This site, on a bacterial four-helix bundle protein, poses a mixed chemical problem. Its helices present arginines beside acidic residues, amides, a tyrosine and some aliphatic surface, so a binder must accommodate charges and hydrogen bonds while covering the nonpolar patches between them. All structures and outcomes here come from computation and may not reflect real binding.

Target: MLLTLLFCRDYKEWEPLAKNTLGKQIIRSADSIGGNIAEGVGRGTSGDNKRFVRIARGSLYETQDWLRRAYSRHLLTSDQLDTLKPIIDELAPRLNSYLNSIK

Starting binder: NEEIKEYVEKLKKLMDEIEEVVKGDDFLEEKFEPDKHALEMGLEISKFYKDEEKIIEELKFNIDEAKELLEEAKELKKKREEEKKKQ

The two are predicted to dock like this:
């Protein structure tokens, strides 16, 4: 949520092609983290919950990769990346801990 | 780092084992595709962490997840084969 808000602030100034490719992918993958966590909580078994958390972990890795690509293409400044990257990287151990807690 | 290299190879081997288990069964391939994708992305992203201790921790976590997924895939495959025999 905070991650998507901060990205949307910076993303609006991008060229239309970058917005429709990398920008959409970053928003999609970042939103999928929370969407898959919510889906897993709504499931009736710990097995199904764990599967959705694993999907959310994949979405986190995807978001990290898309942001790396945006930076290498000069769509993000180092200051923008320094704001976003710690937020994303801190999610990894939190998701891992949550996954371990389900069983 | 030699330890990181060993963990990467172990994770790749487990991912190959999962692929071999699901290969040839469309249901299994589809069911485990998101998990395979997550492990693949985890390998790719590990190249870009600065902190070797964090790289190792994430690789170890993903190795444990891959082992669990491999056993889940084997169990489901066996179950599906047994159901086919009853038909």
């Amino acid at each position: 949520m905070l991650l998507t808000l901060l990205f949307c602030r910076d993303y609006k100034e991008w060229e239309p092609l970058a917005k429709n490719t990398l920008g959409k992918q970053i928003i999609r993958s970042a939103d999928s983290i929370g969407g898959n966590i919510a889906e897993g909580v709504g499931r009736g078994t710990s097995g199904d919950n764990k599967r959705f958390v694993r999907i959310a972990r994949g979405s986190l890795y995807e978001t990290q990769d898309w942001l790396r690509r945006a930076y290498s293409r000069h769509l993000l400044t180092s200051d923008q990346l320094d704001t976003l990257k710690p937020i994303i990287d801190e999610l990894a151990p939190r998701l891992n801990s949550y996954l371990n807690s389900i069983k | 780092n030699e330890e990181i290299k060993e963990y990467v190879e172990k994770l790749k081997k487990l991912m190959d084992e999962i692929e071999e288990v699901v290969k040839g069964d469309d249901f299994l391939e589809e069911k485990f595709e998101p998990d395979k994708h997550a492990l693949e992305m985890g390998l790719e992203i590990s190249k870009f962490y600065k902190d070797e201790e964090k790289i190792i921790e994430e690789l170890k976590f993903n190795i444990d997840e891959a082992k669990e997924l491999l056993e889940e895939a084997k169990e489901l495959k066996k179950k599906r084969e047994e159901e086919k025999k009853k038909q």

The 87-residue minibinder meets the target through its second and third helices. Each mutant is made from, and compared with, the best design so far, called the incumbent. Substitutions are always in the binder.

## Mutant 1

Does N62S raise, lower or preserve predicted binding?

Result: It lowers it sharply. Asn62, in helix 3, hydrogen-bonds to target Arg57 and Tyr61. Serine is probably too short to bridge them, although the mutant cannot be placed reliably enough to check.

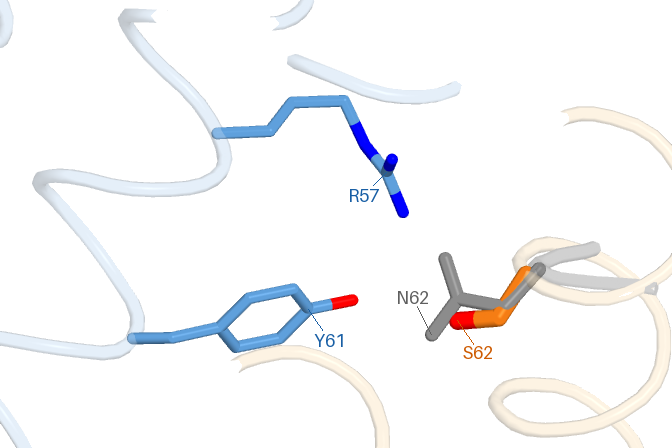
N62S laid onto the incumbent's pose near target Arg57 and Tyr61, with the old side chain gray, the new one orange and target residues blue. The close-ups each come from a single predicted structure, whose polar contacts are dashed; only those that persist from model to model count as bonds in the text.

## Mutant 2

Is F61Y predicted to be a help, a hindrance or neither?

Result: A major hindrance. Phe61, in helix 3, nestles among target Arg57, Asn96, Leu99 and Asn100. With tyrosine, the binding arrangement becomes uncertain, suggesting that this niche cannot accommodate an added hydroxyl.

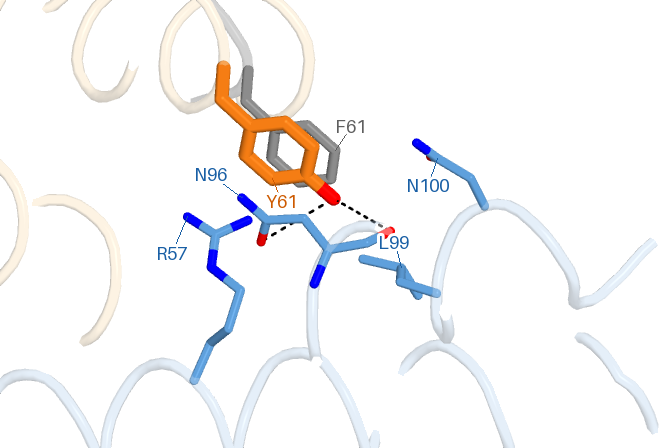
F61Y with target Arg57, Asn96, Leu99 and Asn100.

## Mutant 3

Is F48W/E65D harmful or helpful?

Result: Harmful, the prediction says. In helix 2, Phe48 rests against target Arg68. Tryptophan also reaches target Gln64, Leu81, Lys85 and Ile88 and hydrogen-bonds to Asp89. In helix 3, the shorter Asp65 keeps the salt bridge to target Arg54 and adds one to Arg57, but leaves Leu99.

Elsewhere, binder Glu58 loses its bridge to Arg57, binder Ile45 loses target Gln64 and Asp65, and binder Lys47 approaches the like-charged Arg68. These shifts may outweigh the gains, but neither substitution can be singled out.

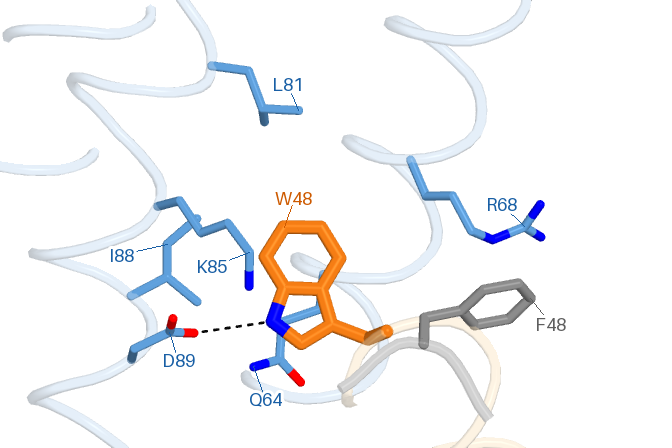
F48W with target Gln64, Arg68, Leu81, Lys85, Ile88 and Asp89.

## Mutant 4

Is E58D/E68Y predicted to improve on the incumbent?

Result: No, it is a step backward, with no dependable placement. In helix 3, Glu58 pairs with target Arg57 and hydrogen-bonds to Tyr61 and Asn96, while Glu68 pairs with target Arg54. Shortening the first acid or replacing the second with a neutral ring could be responsible.

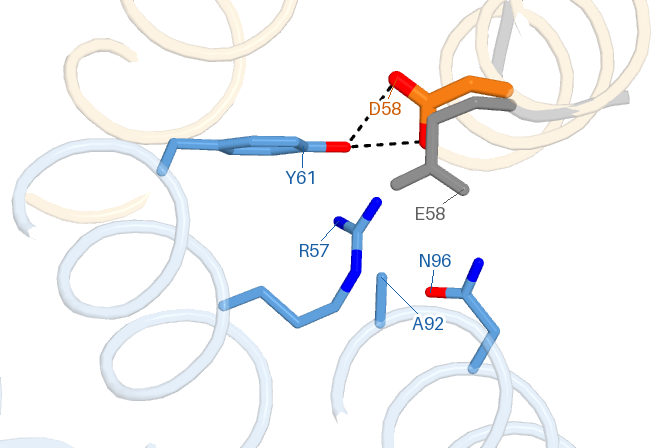
E58D with target Arg57, Tyr61, Ala92 and Asn96.

## Mutant 5

Does G42A make the binder bind better?

Result: No, it is expected to bind worse. Gly42, in helix 2, only grazes target Tyr61. Alanine presses against that ring, while binder Glu58 loses its packing with Tyr61 and its bridge to Arg57. Even a methyl group may crowd this network.

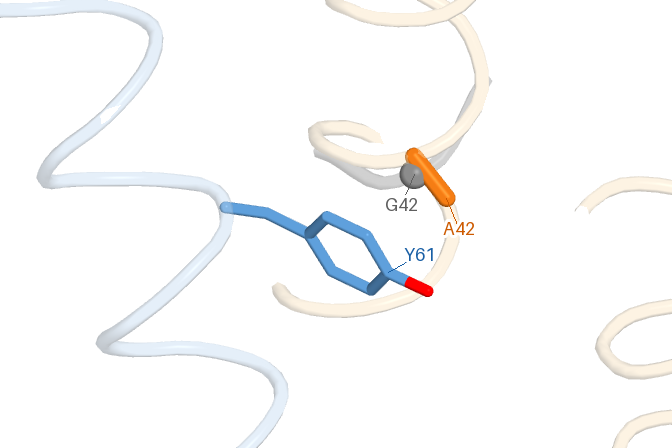
G42A with target Tyr61.

## Mutant 6

Does A38M/E68R raise, lower or preserve predicted binding?

Result: It lowers it greatly, leaving the complex ill-defined. Ala38, in helix 2, lies lightly against target Arg54, Gly58 and Tyr61, where methionine may not fit. Arg68 puts a positive charge in place of an acid paired with Arg54. Either could explain the loss.

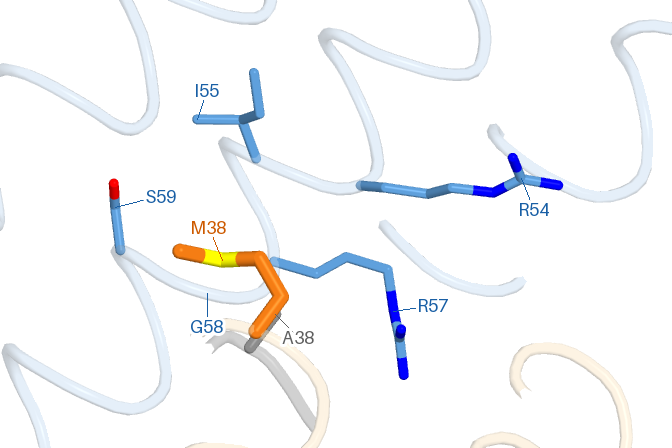
A38M laid onto the incumbent's pose near target Arg54, Ile55, Arg57, Gly58 and Ser59.

## Mutant 7

What is the verdict on N1D/D35R: help, hindrance or neither?

Result: A severe predicted hindrance, with no trustworthy binding arrangement. The terminal Asn1 has no lasting target contact, whereas Asp35, in helix 2, forms a salt bridge with target Arg51. Charge reversal there is the likelier cause, though it is not tested alone.

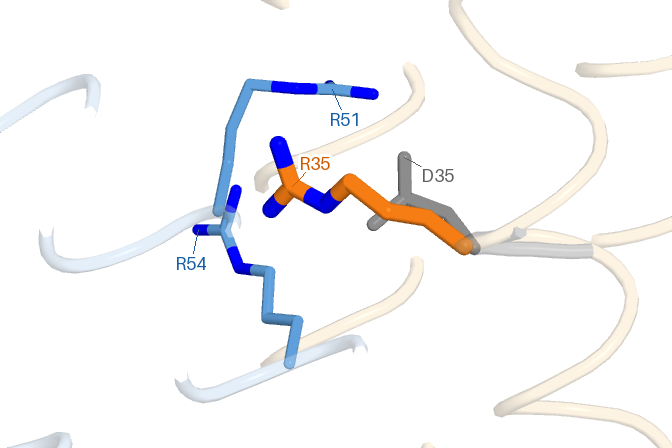
D35R laid onto the incumbent's pose near target Arg51 and Arg54.

## Mutant 8

Is A38K/F61L harmful or helpful?

Result: Very harmful in the model, which cannot settle on a placement. Lysine brings length and positive charge near target Arg54, and leucine may fill the niche beside target Leu99 less well than the flat phenyl ring. Their separate effects are unknown.

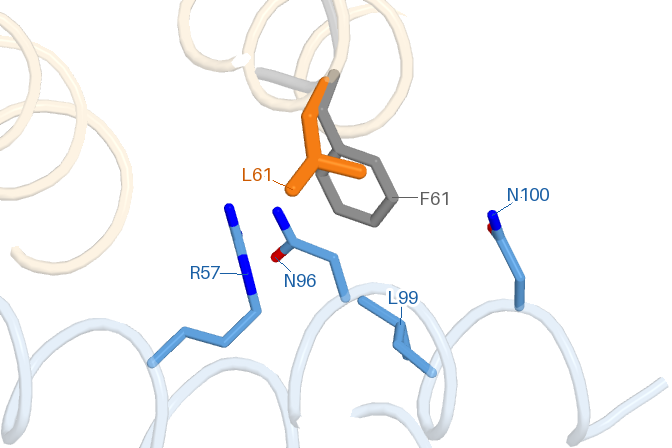
F61L laid onto the incumbent's pose near target Arg57, Asn96, Leu99 and Asn100.

## Mutant 9

Is I45V/F48Q predicted to improve on the incumbent?

Result: Yes, it is an improvement and becomes the incumbent. In helix 2, Ile45 touches target Tyr61, Gln64 and Asp65, and the smaller valine keeps only Tyr61 and Gln64. Gln48 hydrogen-bonds to target Arg68, which phenylalanine merely leaned against. A polar partner may suit that arginine, and less hydrocarbon may suit Asp65, but the credit belongs to the pair.

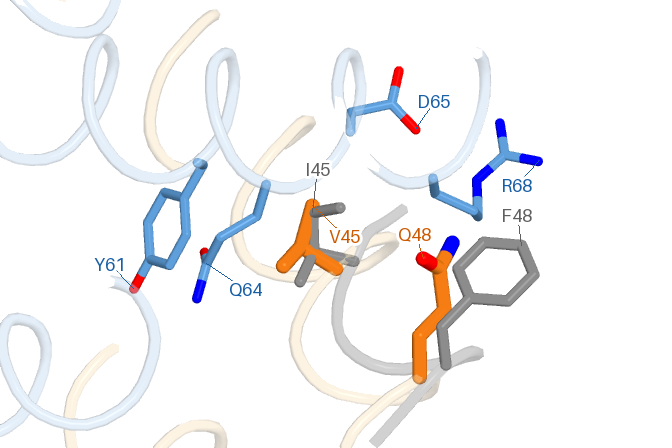
I45V/F48Q with target Tyr61, Gln64, Asp65 and Arg68.

## Mutant 10

Does K31E make the binder bind better?

Result: No, predicted binding falls. Lys31, in helix 2, has no persistent target contact in this incumbent. Glu31 gains a salt bridge and a backbone hydrogen bond to target Arg51. These look favorable and do not explain the decline.

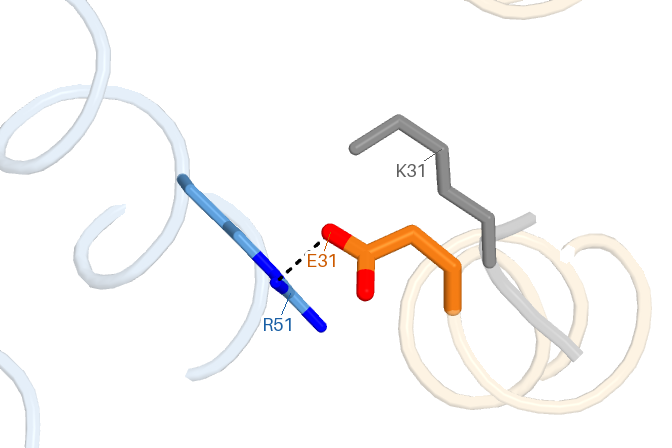
K31E with target Arg51.

## Mutant 11

Does D35L raise, lower or preserve predicted binding?

Result: It raises it, and Leu35 joins Val45 and Gln48 in the incumbent. Asp35 by now only brushes target Arg54, without its original bridge to Arg51. Leucine lightly touches target Arg51, Arg54 and Ile55, while binder Glu68 loses a bridge to target Lys50. Such faint contacts explain little, but leucine may suit the nearby hydrocarbon, and it generally favors a helix more than aspartate does.

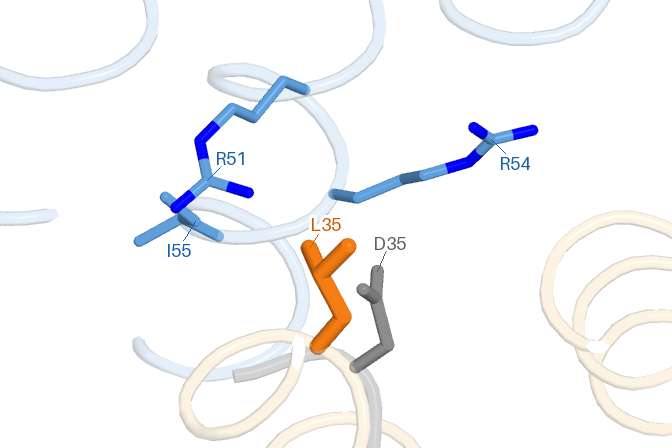
D35L with target Arg51, Arg54 and Ile55.

## Mutant 12

Is V21A predicted to be a help, a hindrance or neither?

Result: Neither, really, so the incumbent stays. Position 21 lies in helix 1, and neither valine nor alanine holds a contact with the target.

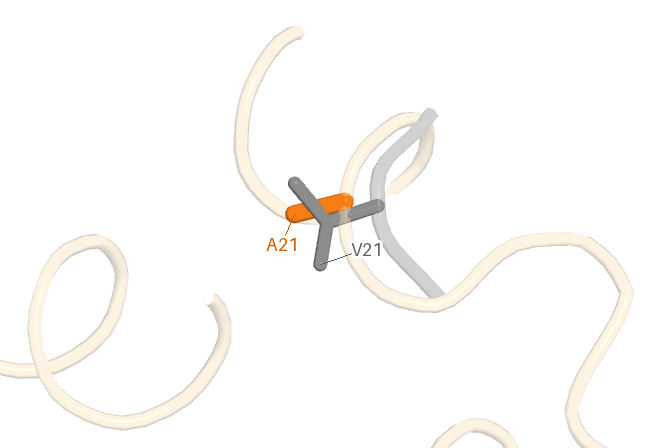
V21A, with no target residue close enough to draw.

## Mutant 13

Is M41Y/E58L harmful or helpful?

Result: Decidedly harmful by prediction, and the placement is unreliable. Met41, in helix 2, lies across target Tyr61, Glu62 and Asp65, where a rigid ring may fit poorly. Leu58 cannot reproduce glutamate's polar bonds to target Arg57, Tyr61 and Asn96. Both may contribute.

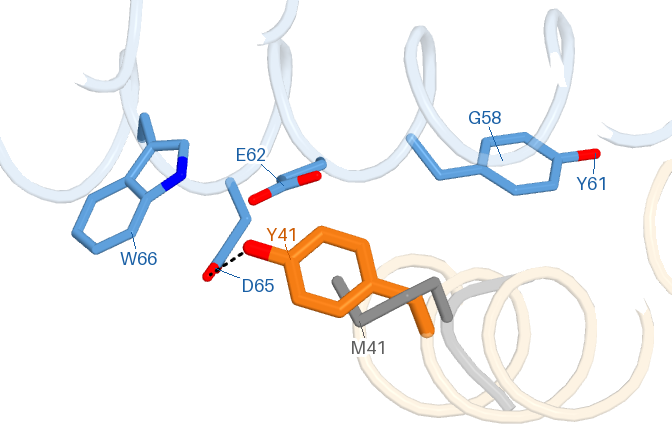
M41Y with target Gly58, Tyr61, Glu62, Asp65 and Trp66.

## Mutant 14

Is K31E, now alongside Leu35, predicted to improve on the incumbent?

Result: No, the two are roughly equal, and Lys31 stays. Here lysine makes a backbone hydrogen bond to target Arg51 despite their like charges. Glutamate keeps that bond and adds a salt bridge, and binder Leu35 settles against target Arg54. In neither background does the added charge pair bring a net gain.

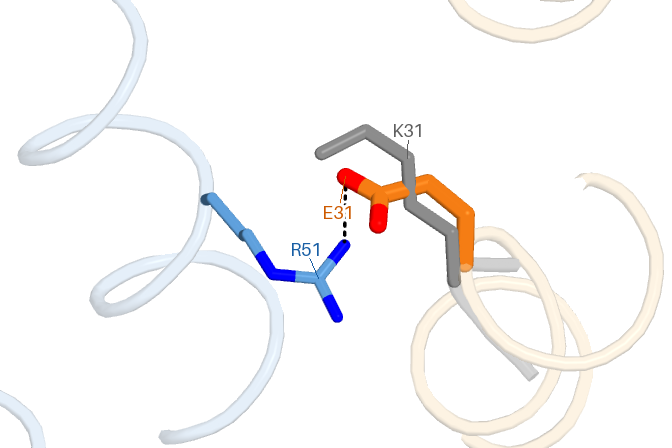
K31E with target Arg51.

## Mutant 15

Does P34S make the binder bind better?

Result: No, predicted binding drops steeply, and the complex becomes uncertain. Pro34, in helix 2, sits against target Ile55. Serine probably sacrifices that nonpolar contact, proline's backbone constraint, or both.

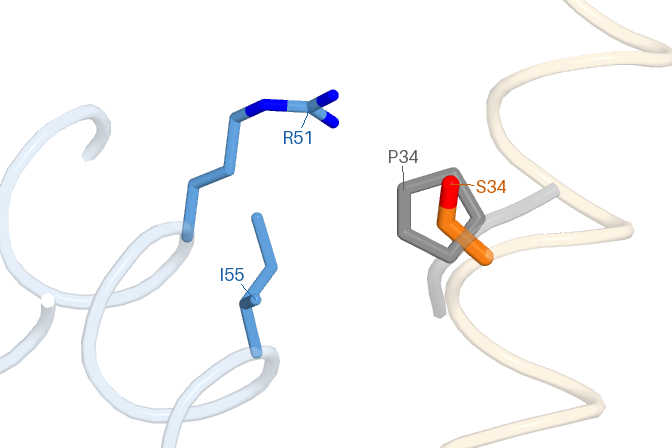
P34S laid onto the incumbent's pose near target Arg51 and Ile55.

## Mutant 16

Does P34N/G42H raise, lower or preserve predicted binding?

Result: It lowers it drastically, with no credible placement. Asparagine puts a polar group at proline's contact with target Ile55, and histidine adds a ring where glycine skims target Tyr61. Both echo earlier single substitutions, but their shares cannot be separated.

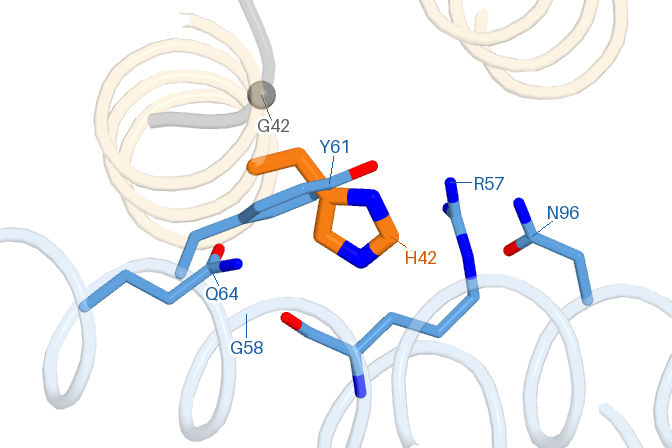
G42H laid onto the incumbent's pose near target Arg57, Gly58, Tyr61, Gln64 and Asn96.

## What the target wants

The best design overall is D35L/I45V/F48Q. It is predicted to bind far better than the starting binder, with a confidently modelled interface.

Final binder: NEEIKEYVEKLKKLMDEIEEVVKGDDFLEEKFEPLKHALEMGLEVSKQYKDEEKIIEELKFNIDEAKELLEEAKELKKKREEEKKKQ

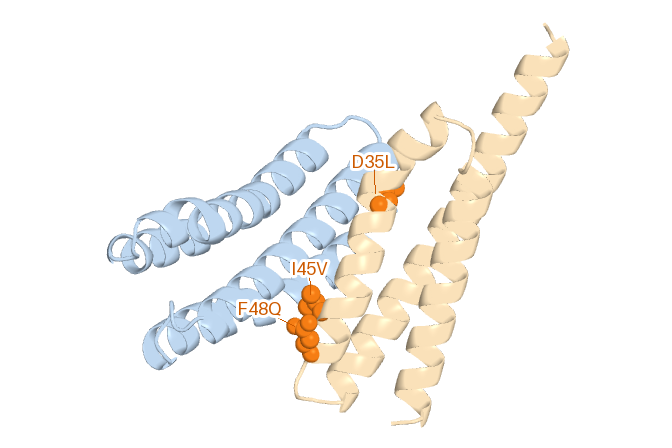
The final complex, with the target pale blue, the binder pale orange and the side chains of D35L/I45V/F48Q as orange spheres.

On binder helix 3, the predictions favor keeping the long acid Glu58 and the amide Asn62 against target Arg57 and Tyr61, and the plain aromatic ring of Phe61 beside target Leu99. Binder Glu65, Glu68 and Glu72 surround target Arg54 with negative charge, though none is tested alone.

On helix 2, they favor Pro34 against target Ile55, nonpolar Leu35 nearby, and glycine at 42 beside target Tyr61. Compact Val45 and polar Gln48 are favored together, near target Gln64 and Arg68. The best design also keeps small Ala38, flexible Met41, and hydrogen bonds from His37 and Tyr49 to target Glu62 and Gln64, respectively.

The predictions discourage shortening Asn62, adding a hydroxyl to Phe61, making position 34 polar or enlarging Gly42. Paired substitutions also suggest avoiding bulk at 38 and positive charges facing target Arg51 and Arg54. Extra contacts, even salt bridges, do not by themselves improve predicted binding.